# Mutations at a Nanobody Interface with the Molybdopterin Synthase Sulfur Carrier Subunit

The surface patch considered here poses a mixed chemical problem. Its middle is greasy, built from phenylalanine, alanine and isoleucine side chains. Around that middle lie basic residues, an acidic one, and stretches of exposed backbone that need hydrogen-bonding partners. A binder has to cover the hydrophobic part without leaving the charges and polar groups unanswered.

The target is the bacterial molybdopterin synthase sulfur carrier subunit, a small protein that delivers sulfur during molybdenum cofactor synthesis. The binder is a nanobody, a single antibody domain that makes contact mainly through three loops, CDR1 to CDR3. Every structure and every change in binding reported below is computed; none has been measured. Residues are numbered sequentially along each chain, not by an antibody scheme.

Target sequence: MQIQLFATYRDIVNAKTVDVPVTESMTTIKELLQSLINLFPAFQKELFLDETQLSLKPHVHIFVNGRNIIHLQGLNTPFTFKDEIALIPPVGGG

Starting nanobody: QVQLVESGGGLVQAGGSLRLSCAASGSSSIFDMMGWYRQAPGKQRELVAAIWMGKYIFYADSVKGRFTLSRDNAKNTVYLQMNSLKPEDTAVYYCNVDDDRTYWGQGTQVTVSS

Computed backbone of the complex, before any changes:
């Protein structure tokens, strides 16, 4: 599953995109983000308030087909392999 | 090597309008993302509006319906039209562009008086 990265998230991966492993049982954005964190542990602290992974940090923006998940089902938002997923951080590096 | 030049900020009364511009130089003609962040005193910098993948546009809930993001690809310029301005819109506005790397403008002050 390809995720589009922007701003400081690109620095973590040293690329514009990341291909994240997904299984047939992975259906939600939360599970997708957990798979991303397995590849790049730095995303744990960049995306989530704490280790419970119940809440995103303020102003973390996650989009499915251009719609912010806060206007969908949040971390429980379903995804498919055809979806365009983007992560935009609250603060840019520089 | 991209340089961003922001302009169009200033002092305006509540209900007024401003148009911010951000011109990019030294870049290819296509950006992965272009947009605006803002930072009020004592607050974190927040995303205001962005266009990415050449088709998706985001607006923060606090500015939806009042702000319009547009771009002129021929000039490598992005614009933020800000209408119905409120005192809470007072901030330094930063242009942001992603291409080969992430670039930021110097910031332009927008002050909205009541």
């Amino acid at each position: 599953m390809q995720i589009q990265l922007f701003a400081t998230y690109r620095d973590i991966v040293n690329a514009k995109t990341v291909d994240v492993p997904v299984t047939e049982s992975m259906t939600t954005i939360k599970e997708l983000l957990q798979s991303l964190i397995n590849l790049f542990p730095a995303f744990q602290k960049e995306l989530f308030l704490d280790e419970t992974q119940l809440s995103l940090k303020p102003h973390v923006h996650i989009f499915v087909n251009g719609r912010n998940i806060i206007h969908l089902q949040g971390l429980n938002t379903p995804f498919t392999f055809k979806d365009e997923i983007a992560l935009i951080p609250p603060v840019g590096g520089g | 090597q991209v340089q961003l030049v922001e302009s169009g900020g200033g002092l305006v009364q509540a209900g007024g309008s401003l148009r911010l511009s951000c011109a990019a130089s030294g870049s290819s003609s296509i950006f992965d993302m272009m947009g605006w962040y803002r930072q009020a005193p004592g607050k974190q910098r927040e995303l205001v509006a962005a266009i990415w993948m050449g088709k998706y546009i985001f607006y923060a809930d606090s500015v939806k319906g009042r702000f319009t993001l547009s771009r002129d690809n021929a000039k490598n310029t992005v614009y933020l039209q800000m209408n119905s301005l409120k005192p809470e819109d007072t901030a330094v506005y930063y242009c942001n562009v992603d291409d080969d790397r992430t670039y930021w403008g110097q910031g332009t002050q927008v002050t909205v008086s009541s």

In the starting model, CDR1 places the binder's D32 against the target's R10 and K16, forming salt bridges with both, and M33 against F6 and I88. In CDR2, W52 covers F6, F63, G66, A86 and I88. M53 rests on Q4, K55 pairs with E84, Y56 lies over N65, G66 and E84, and F58 sits on H61 and F63. In CDR3, D98, D99 and T102 reach F6, A7 and R10. Framework residues Y37, L47 and D61 add contacts at the edge. Each step below is compared with the parent, the best design at that point.

Step 1. The mutation is D99S, in CDR3. In the parent, D99 meets the target through its backbone, which hydrogen-bonds to R10; its side chain has no listed contact. Mutant: D99S; predicted classification: affinity-neutral. The parent is kept. S99 makes the same backbone hydrogen bond to R10. The likely reason is that the contact does not depend on the side chain, so replacing an acid with a small polar group changes little.

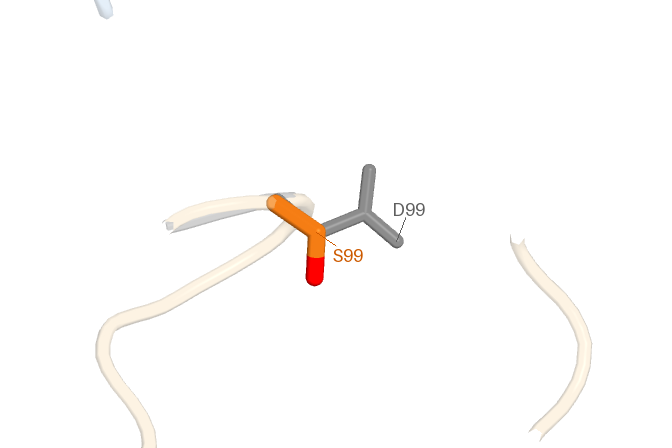
Close-up of D99S, with the old side chain in gray and the new one in orange; no target residue, which would be blue, is close enough to be drawn. These views use one predicted model apiece and draw its polar contacts as dashes; the discussion ignores those that don't recur across predictions.

Step 2. The mutation is D98F, one position earlier in CDR3. D98 packs against the target's F6, and its side chain hydrogen-bonds to the backbone of A7. Introduce D98F and what you get is a large predicted decline in binding, so the parent stays. The model does not settle on a dependable arrangement, and new contacts cannot be read. A plausible reason is that phenylalanine, though suited to greasy surfaces, cannot replace the hydrogen bond to A7.

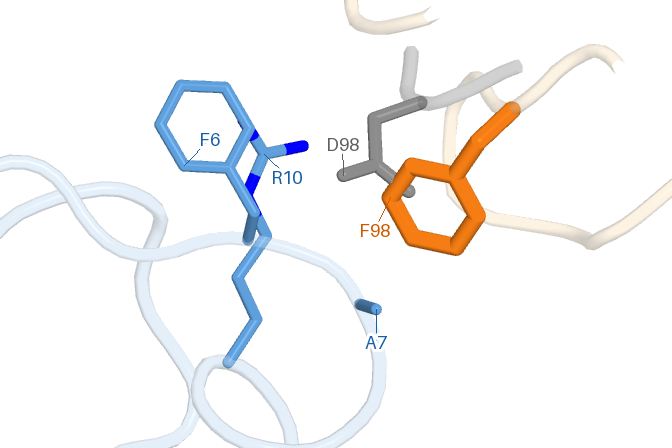
Close-up of D98F, with target residues F6, A7 and R10.

Step 3. The mutation is Y56I, in CDR2. Y56 packs against N65, G66 and E84 and hydrogen-bonds to E84, combining a broad ring with a polar end. For the Y56I variant, the predicted binding affinity declines sharply, and the parent is unchanged. Its modelled position on the target is too uncertain for contacts to be assigned. Isoleucine is hydrophobic but has neither the ring nor the hydroxyl, which probably leaves E84 without its hydrogen bond.

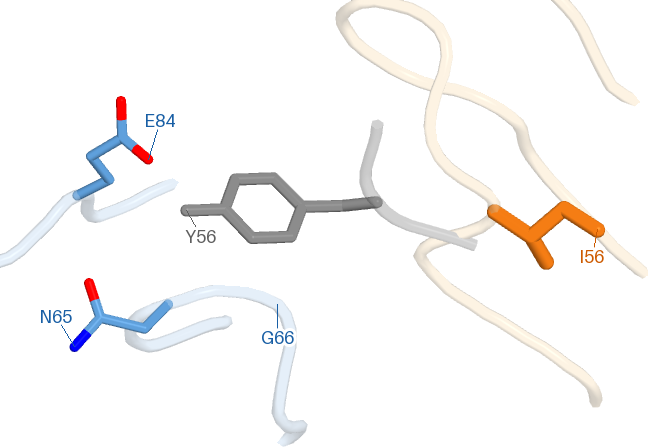
Close-up of Y56I, with the variant laid onto the earlier design's pose, and target residues N65, G66 and E84.

Step 4. Two CDR2 mutations come together, Y56F and F58P. Y56 has the contacts just described, while F58 packs on H61 and F63. Y56F and F58P on the binder: predicted binding far down vs. the parent, which is retained. Again no trustworthy contacts emerge. Y56F removes only a hydroxyl, while F58P replaces an aromatic side chain with a rigid, compact one. Either loss could matter, and this step cannot divide the blame.

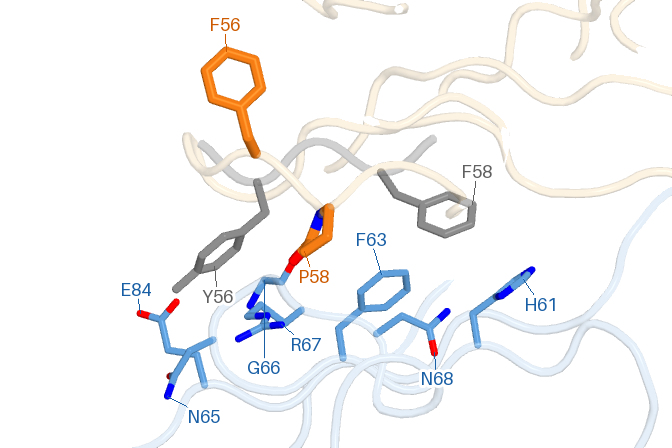
Close-up of Y56F and F58P, with target residues H61, F63, N65, G66, R67, N68 and E84.

Step 5. Another CDR2 pair follows, W52Y and F58V. W52 is the broadest hydrophobic contact in the parent, touching F6, F63, G66, A86 and I88; F58 packs on H61 and F63. Mutant: W52Y with F58V; predicted classification: strongly affinity-reducing. The parent carries on. The variant's placement is not reliable enough to list replacement contacts. Both mutations shrink a hydrophobic side chain, so lost coverage is a possible cause, but the two effects are not separated.

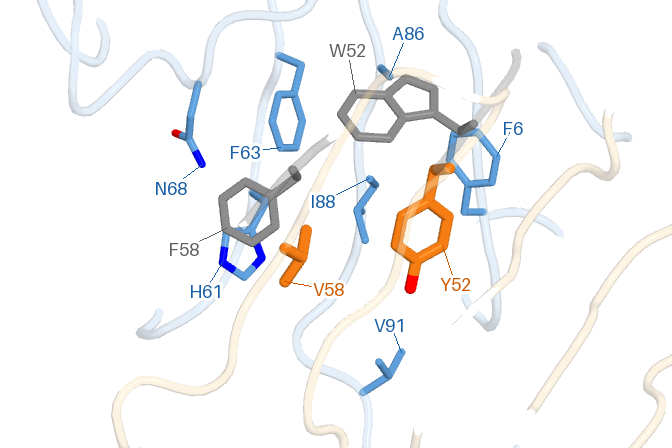
Close-up of W52Y and F58V, with target residues F6, H61, F63, N68, A86, I88 and V91.

Step 6. The mutation is D98E, returning to the CDR3 residue that packs on F6 and bonds to the backbone of A7. Introduce D98E and what you get is a predicted improvement in binding, and this variant becomes the parent. E98 keeps both contacts and now packs on A7 as well. Elsewhere, the binder's Q44 gains a side-chain hydrogen bond to the backbone of V91, while W52 loses its contact with I88 and T102 its packing on A7. Glutamate keeps the acid group on a longer side chain, which likely allows a fuller contact at this spot.

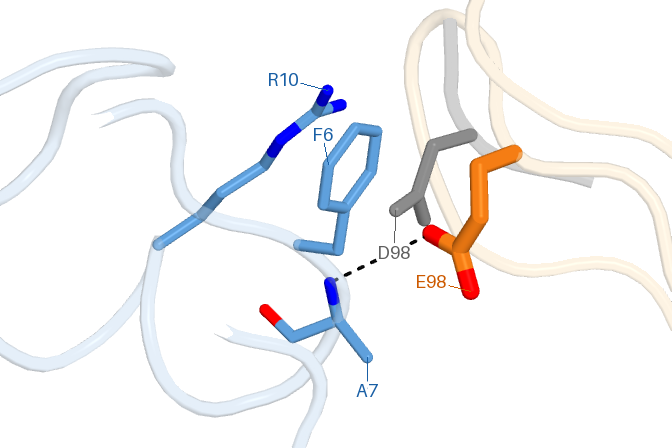
Close-up of D98E, with target residues F6, A7 and R10.

Step 7. The mutation is F58P, now on its own. F58 still packs on H61 and F63 in the parent. For the F58P variant, the predicted binding affinity declines by a large margin, and the parent is unchanged. No firm set of contacts can be drawn from the model. Proline lacks the aromatic ring and restricts the backbone, so it probably suits neither the hydrophobic contact nor the local shape of CDR2.

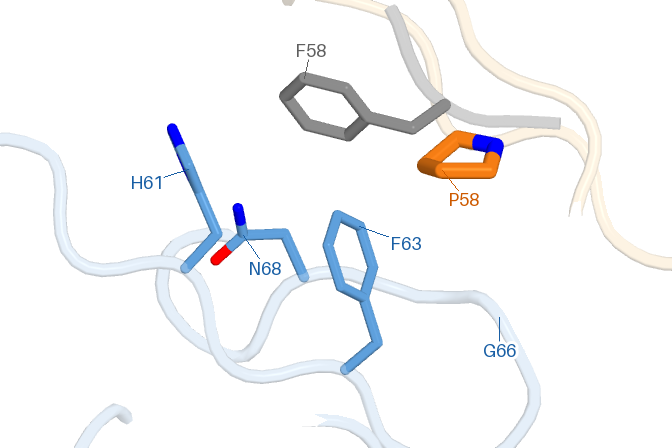
Close-up of F58P, with target residues H61, F63, G66 and N68.

Step 8. Two mutations are combined, W52L in CDR2 and D99S in CDR3. In the current parent, W52 packs on F6, F63, G66 and A86, and D99 again contacts R10 only through its backbone. W52L and D99S on the binder: predicted binding far up vs. the parent, and both mutations are carried forward. L52 packs on F63 and I88, a smaller set of contacts, and S99 keeps the backbone hydrogen bond. D99S alone was neutral in the earlier background, so W52L is the likelier source of the gain, though this pair does not prove it. Leucine may fit the greasy patch with less crowding than tryptophan.

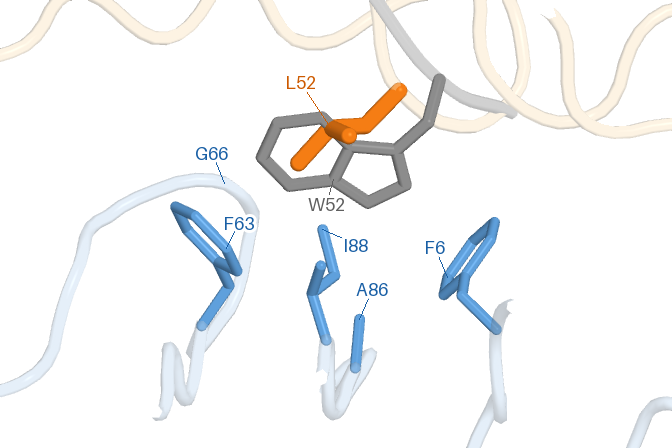
Close-up of W52L, with target residues F6, F63, G66, A86 and I88.

Step 9. The mutation is T102Y, near the end of CDR3. T102 has only a marginal contact with A7. Mutant: T102Y; predicted classification: strongly affinity-reducing. The parent stays in place. Y102 does pack on A7, and E98 shifts, losing its packing on A7 while gaining contact and a salt bridge with R10. On paper these contacts look no poorer, so they do not explain the result. Perhaps the bulky ring crowds a place that had held a small residue.

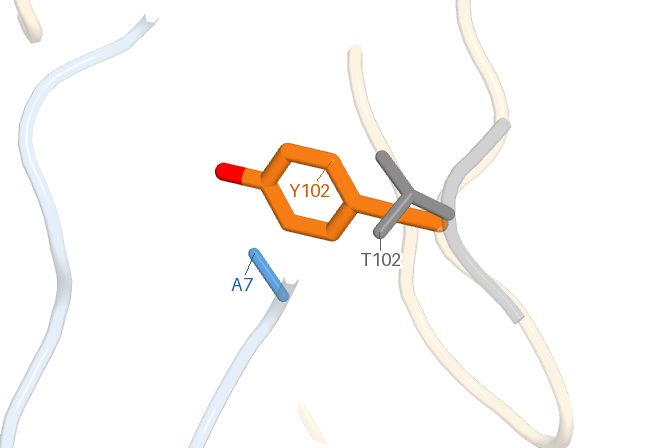
Close-up of T102Y, with target residue A7.

Step 10. The mutations are D32L in CDR1 and F58H in CDR2. D32 forms salt bridges with R10 and K16; F58 now packs on F63 alone. Introduce D32L with F58H and what you get is a large predicted decline in binding, leaving the parent as it was. L32 turns to F6, and H58 still packs on F63. The clearest loss is the negative charge facing two basic residues, a likely contributor, but the histidine changes at the same time and its share is unknown.

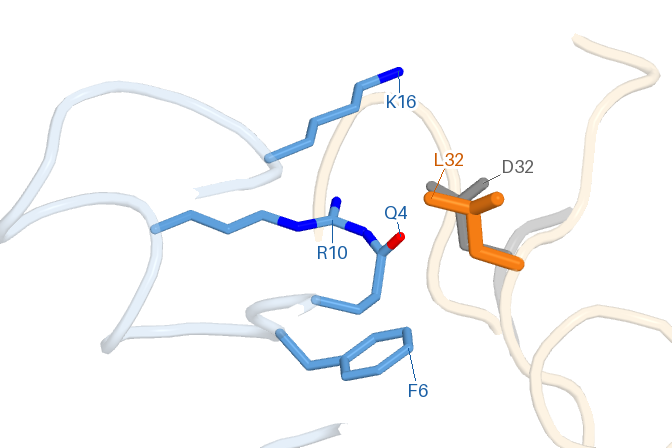
Close-up of D32L, with target residues Q4, F6, R10 and K16.

Step 11. The mutations are F58I and E98H. F58 packs on F63, while E98 packs on F6 and A7 and hydrogen-bonds to the backbone of A7. For the F58I and E98H variant, the predicted binding affinity declines, and the parent remains. I58 contacts F63 and G66, and L52 gains F6. H98 still packs on F6 and A7 but no longer makes the hydrogen bond. That missing bond is the most visible deficit and may account for the drop, although the pair is not resolved into its parts.

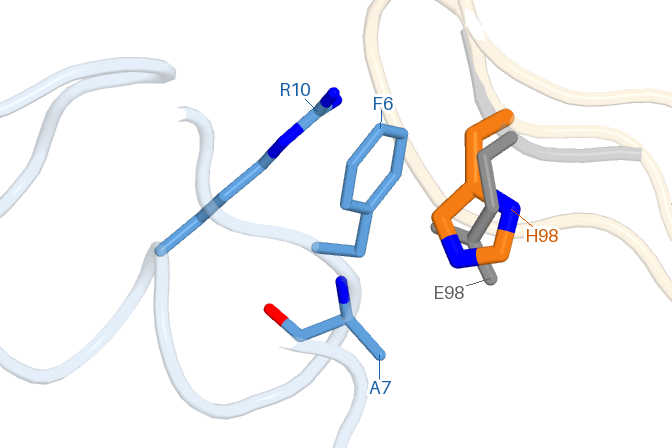
Close-up of E98H, with target residues F6, A7 and R10.

Step 12. Two CDR2 mutations are made, M53Q and Y56L. M53 packs on Q4; Y56 covers N65, G66 and E84 and hydrogen-bonds to E84. M53Q and Y56L on the binder: predicted binding far down vs. the parent, which is kept. The computed complex is too ill-defined for a contact list. Leucine cannot hydrogen-bond to E84 through its side chain, and glutamine is more polar than methionine. Either change could hurt, and their effects cannot be told apart here.

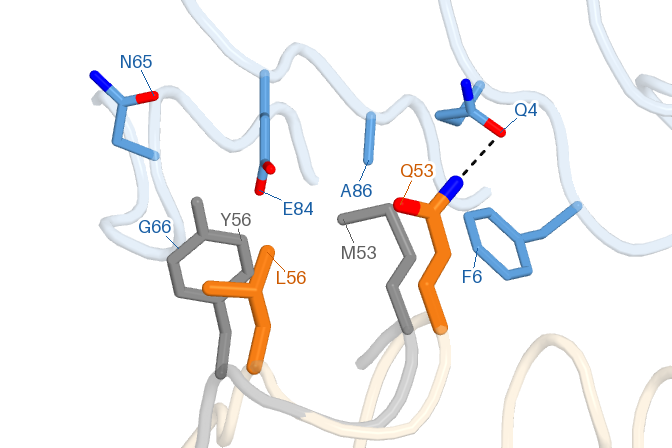
Close-up of Y56L and M53Q, with target residues Q4, F6, N65, G66, E84 and A86.

Step 13. The mutation is D32Y, alone in CDR1. D32 is the acid bridging to both R10 and K16. Mutant: D32Y; predicted classification: strongly affinity-reducing. The parent holds. The model gives no stable view of what Y32 touches. Tyrosine is larger and carries no negative charge, so the two basic target residues probably lose their ionic partner.

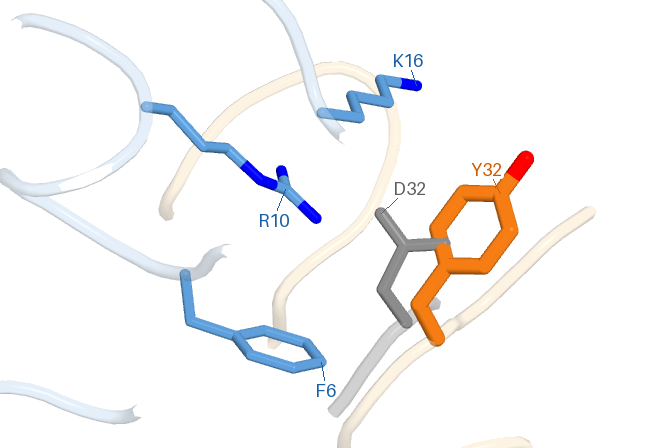
Close-up of D32Y, with target residues F6, R10 and K16.

Step 14. The mutation is S99A, in CDR3. S99 contacts the target by a backbone hydrogen bond to R10. Introduce S99A and what you get is no predicted shift in binding, so the parent, with S99, is retained. A99 makes the same backbone bond. Removing the hydroxyl appears to cost nothing, which again suggests that the side chain here contributes little.

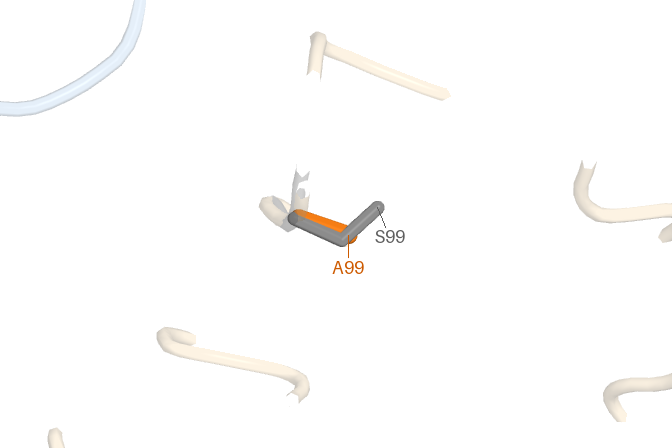
Close-up of S99A; no target residue is close enough to be drawn.

Step 15. The mutation is Y56S, in CDR2. Y56 packs on N65, G66 and E84 and hydrogen-bonds to E84. For the Y56S variant, the predicted binding affinity declines heavily, and the parent is unchanged. S56 keeps the hydrogen bond to E84 but loses all the packing, and Q44 loses its bond to the backbone of V91. The hydrogen bond alone therefore seems insufficient; the bulk of the ring probably matters too.

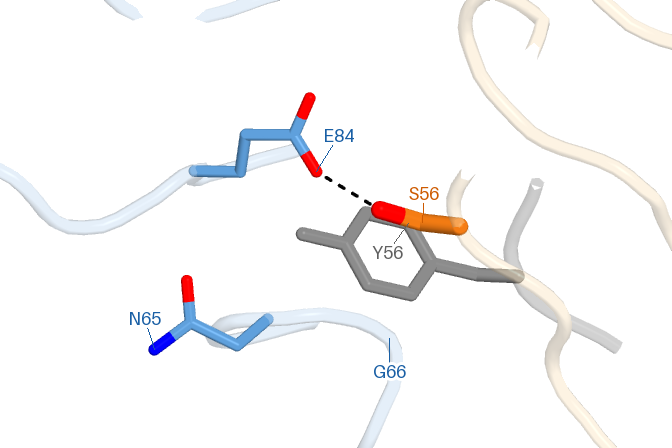
Close-up of Y56S, with target residues N65, G66 and E84.

Step 16. The mutation is F58V, alone in CDR2. F58 packs on F63 in the parent. F58V on the binder: predicted binding up vs. the parent, and V58 is carried forward. V58 packs on F63 and also on G66, and D32 gains packing against R10 beside its salt bridges. A smaller hydrophobic side chain may sit closer to this surface while still shielding F63.

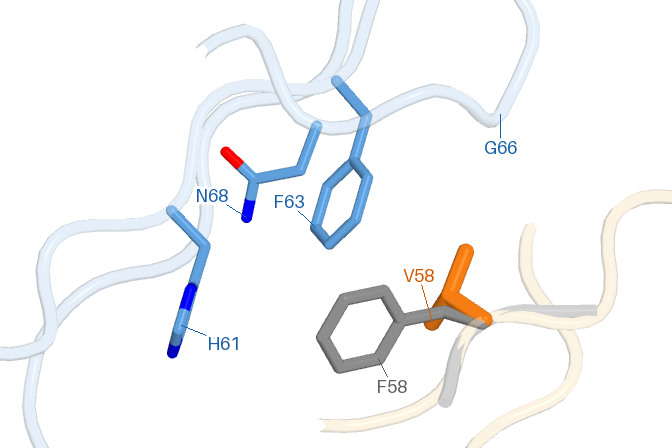
Close-up of F58V, with target residues H61, F63, G66 and N68.

Step 17. The mutation is M53Y, in CDR2. M53 now packs on both Q4 and F6. Mutant: M53Y; predicted classification: strongly affinity-reducing. The parent is kept. Y53 holds both packing contacts and adds a hydrogen bond to Q4, so the contacts do not explain the loss. One possibility is that the larger, stiffer ring is harder to accommodate than methionine's flexible chain.

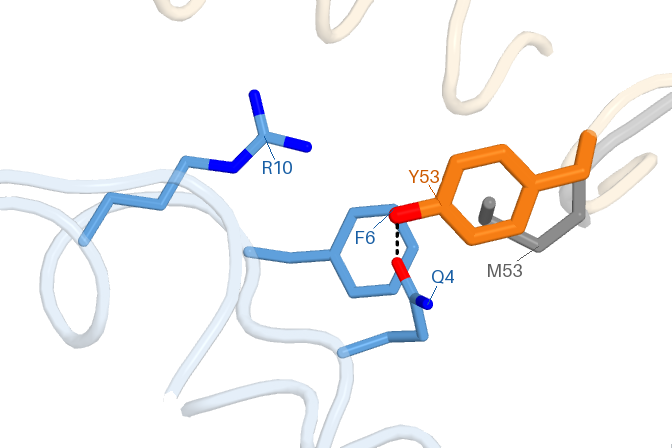
Close-up of M53Y, with target residues Q4, F6 and R10.

Step 18. The mutation is E98Y, in CDR3. E98 packs on F6 and A7 and hydrogen-bonds to the backbone of A7. Introduce E98Y and what you get is a large predicted decline in binding; the parent stands. Y98 still packs on F6 and A7, but the hydrogen bond is gone, and D32 loses its packing on R10. Hydrophobic contact by itself seems not to make up for the missing acid.

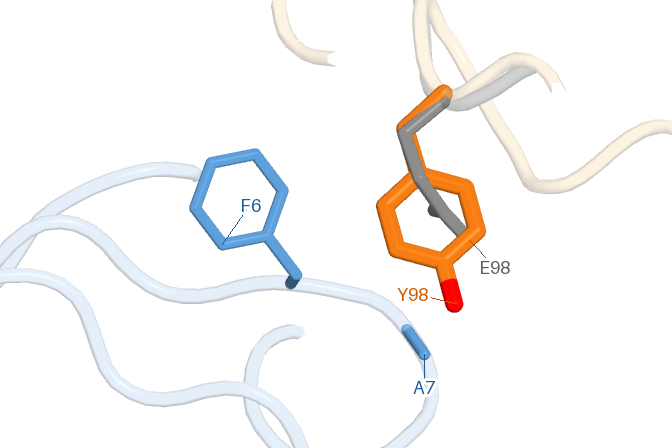
Close-up of E98Y, with target residues F6 and A7.

Step 19. The mutation is Y56H, in CDR2. Y56 covers N65, G66 and E84 and hydrogen-bonds to E84. For the Y56H variant, the predicted binding affinity declines, and the parent remains. H56 keeps the hydrogen bond and the packing on N65 and G66 but loses its packing on E84. Histidine is aromatic and polar yet smaller than tyrosine, which may explain the thinner contact.

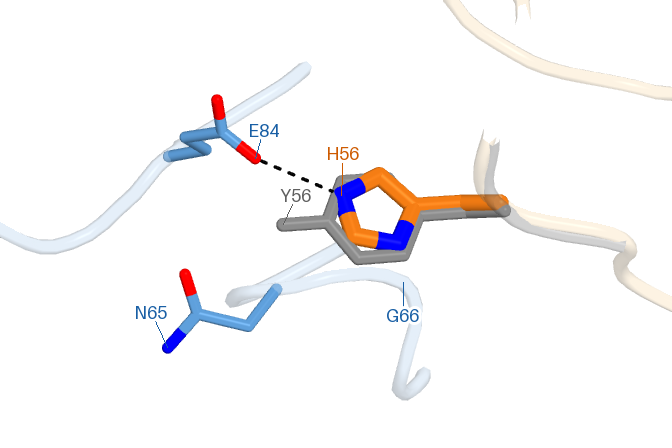
Close-up of Y56H, with target residues N65, G66 and E84.

The best design overall is therefore the variant from step 16, which carries W52L, F58V, D98E and D99S relative to the start. Its binding is predicted to be far stronger than that of the starting nanobody, and its modelled interface is well defined.

Final nanobody: QVQLVESGGGLVQAGGSLRLSCAASGSSSIFDMMGWYRQAPGKQRELVAAILMGKYIVYADSVKGRFTLSRDNAKNTVYLQMNSLKPEDTAVYYCNVESDRTYWGQGTQVTVSS

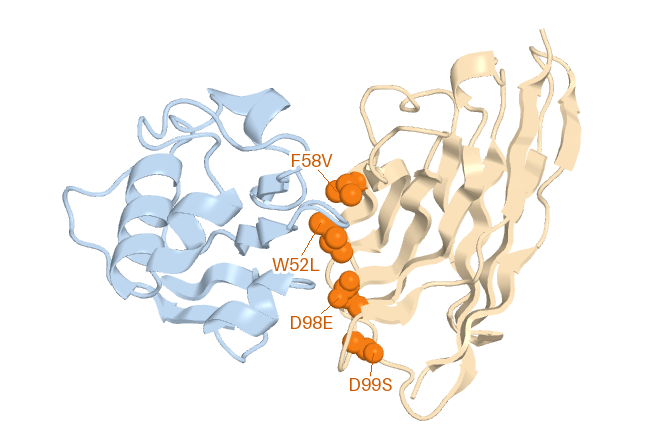
The whole final complex, with the target in pale blue, the binder in pale orange, and the side chains that differ from the start shown as orange spheres.

What this target wants from a binder, as far as the predictions go, is acid at two positions and well-sized side chains between them. At position 98 they favor glutamate, which pairs packing on F6 and A7 with a hydrogen bond to the backbone of A7. Aspartate is weaker, phenylalanine and tyrosine are much worse, and histidine appears only in a losing pair. At position 32 they favor aspartate, facing R10 and K16; tyrosine fares badly, as does leucine in combination with another mutation.

In CDR2, the predictions favor tyrosine at position 56, where both the ring and the hydrogen bond to E84 seem to count. Isoleucine, serine and histidine all lose, and phenylalanine and leucine fail in pairs. Position 58 favors a compact hydrophobic residue, with valine ahead of phenylalanine, and proline is best avoided. Isoleucine and histidine there were tried only alongside other mutations. Position 52 seems to favor leucine over tryptophan, though that gain arrived together with D99S. Methionine is preferred at position 53, where tyrosine loses despite good contacts.

Position 99 is tolerant: aspartate and serine score alike, as do serine and alanine, since its backbone makes the contact. Position 102 favors the small threonine over tyrosine. The broader lesson is that adding aromatic bulk is not a safe default on this greasy patch. The predictions favor keeping the charged and polar contacts at its rim and fitting modest hydrophobic side chains inside it.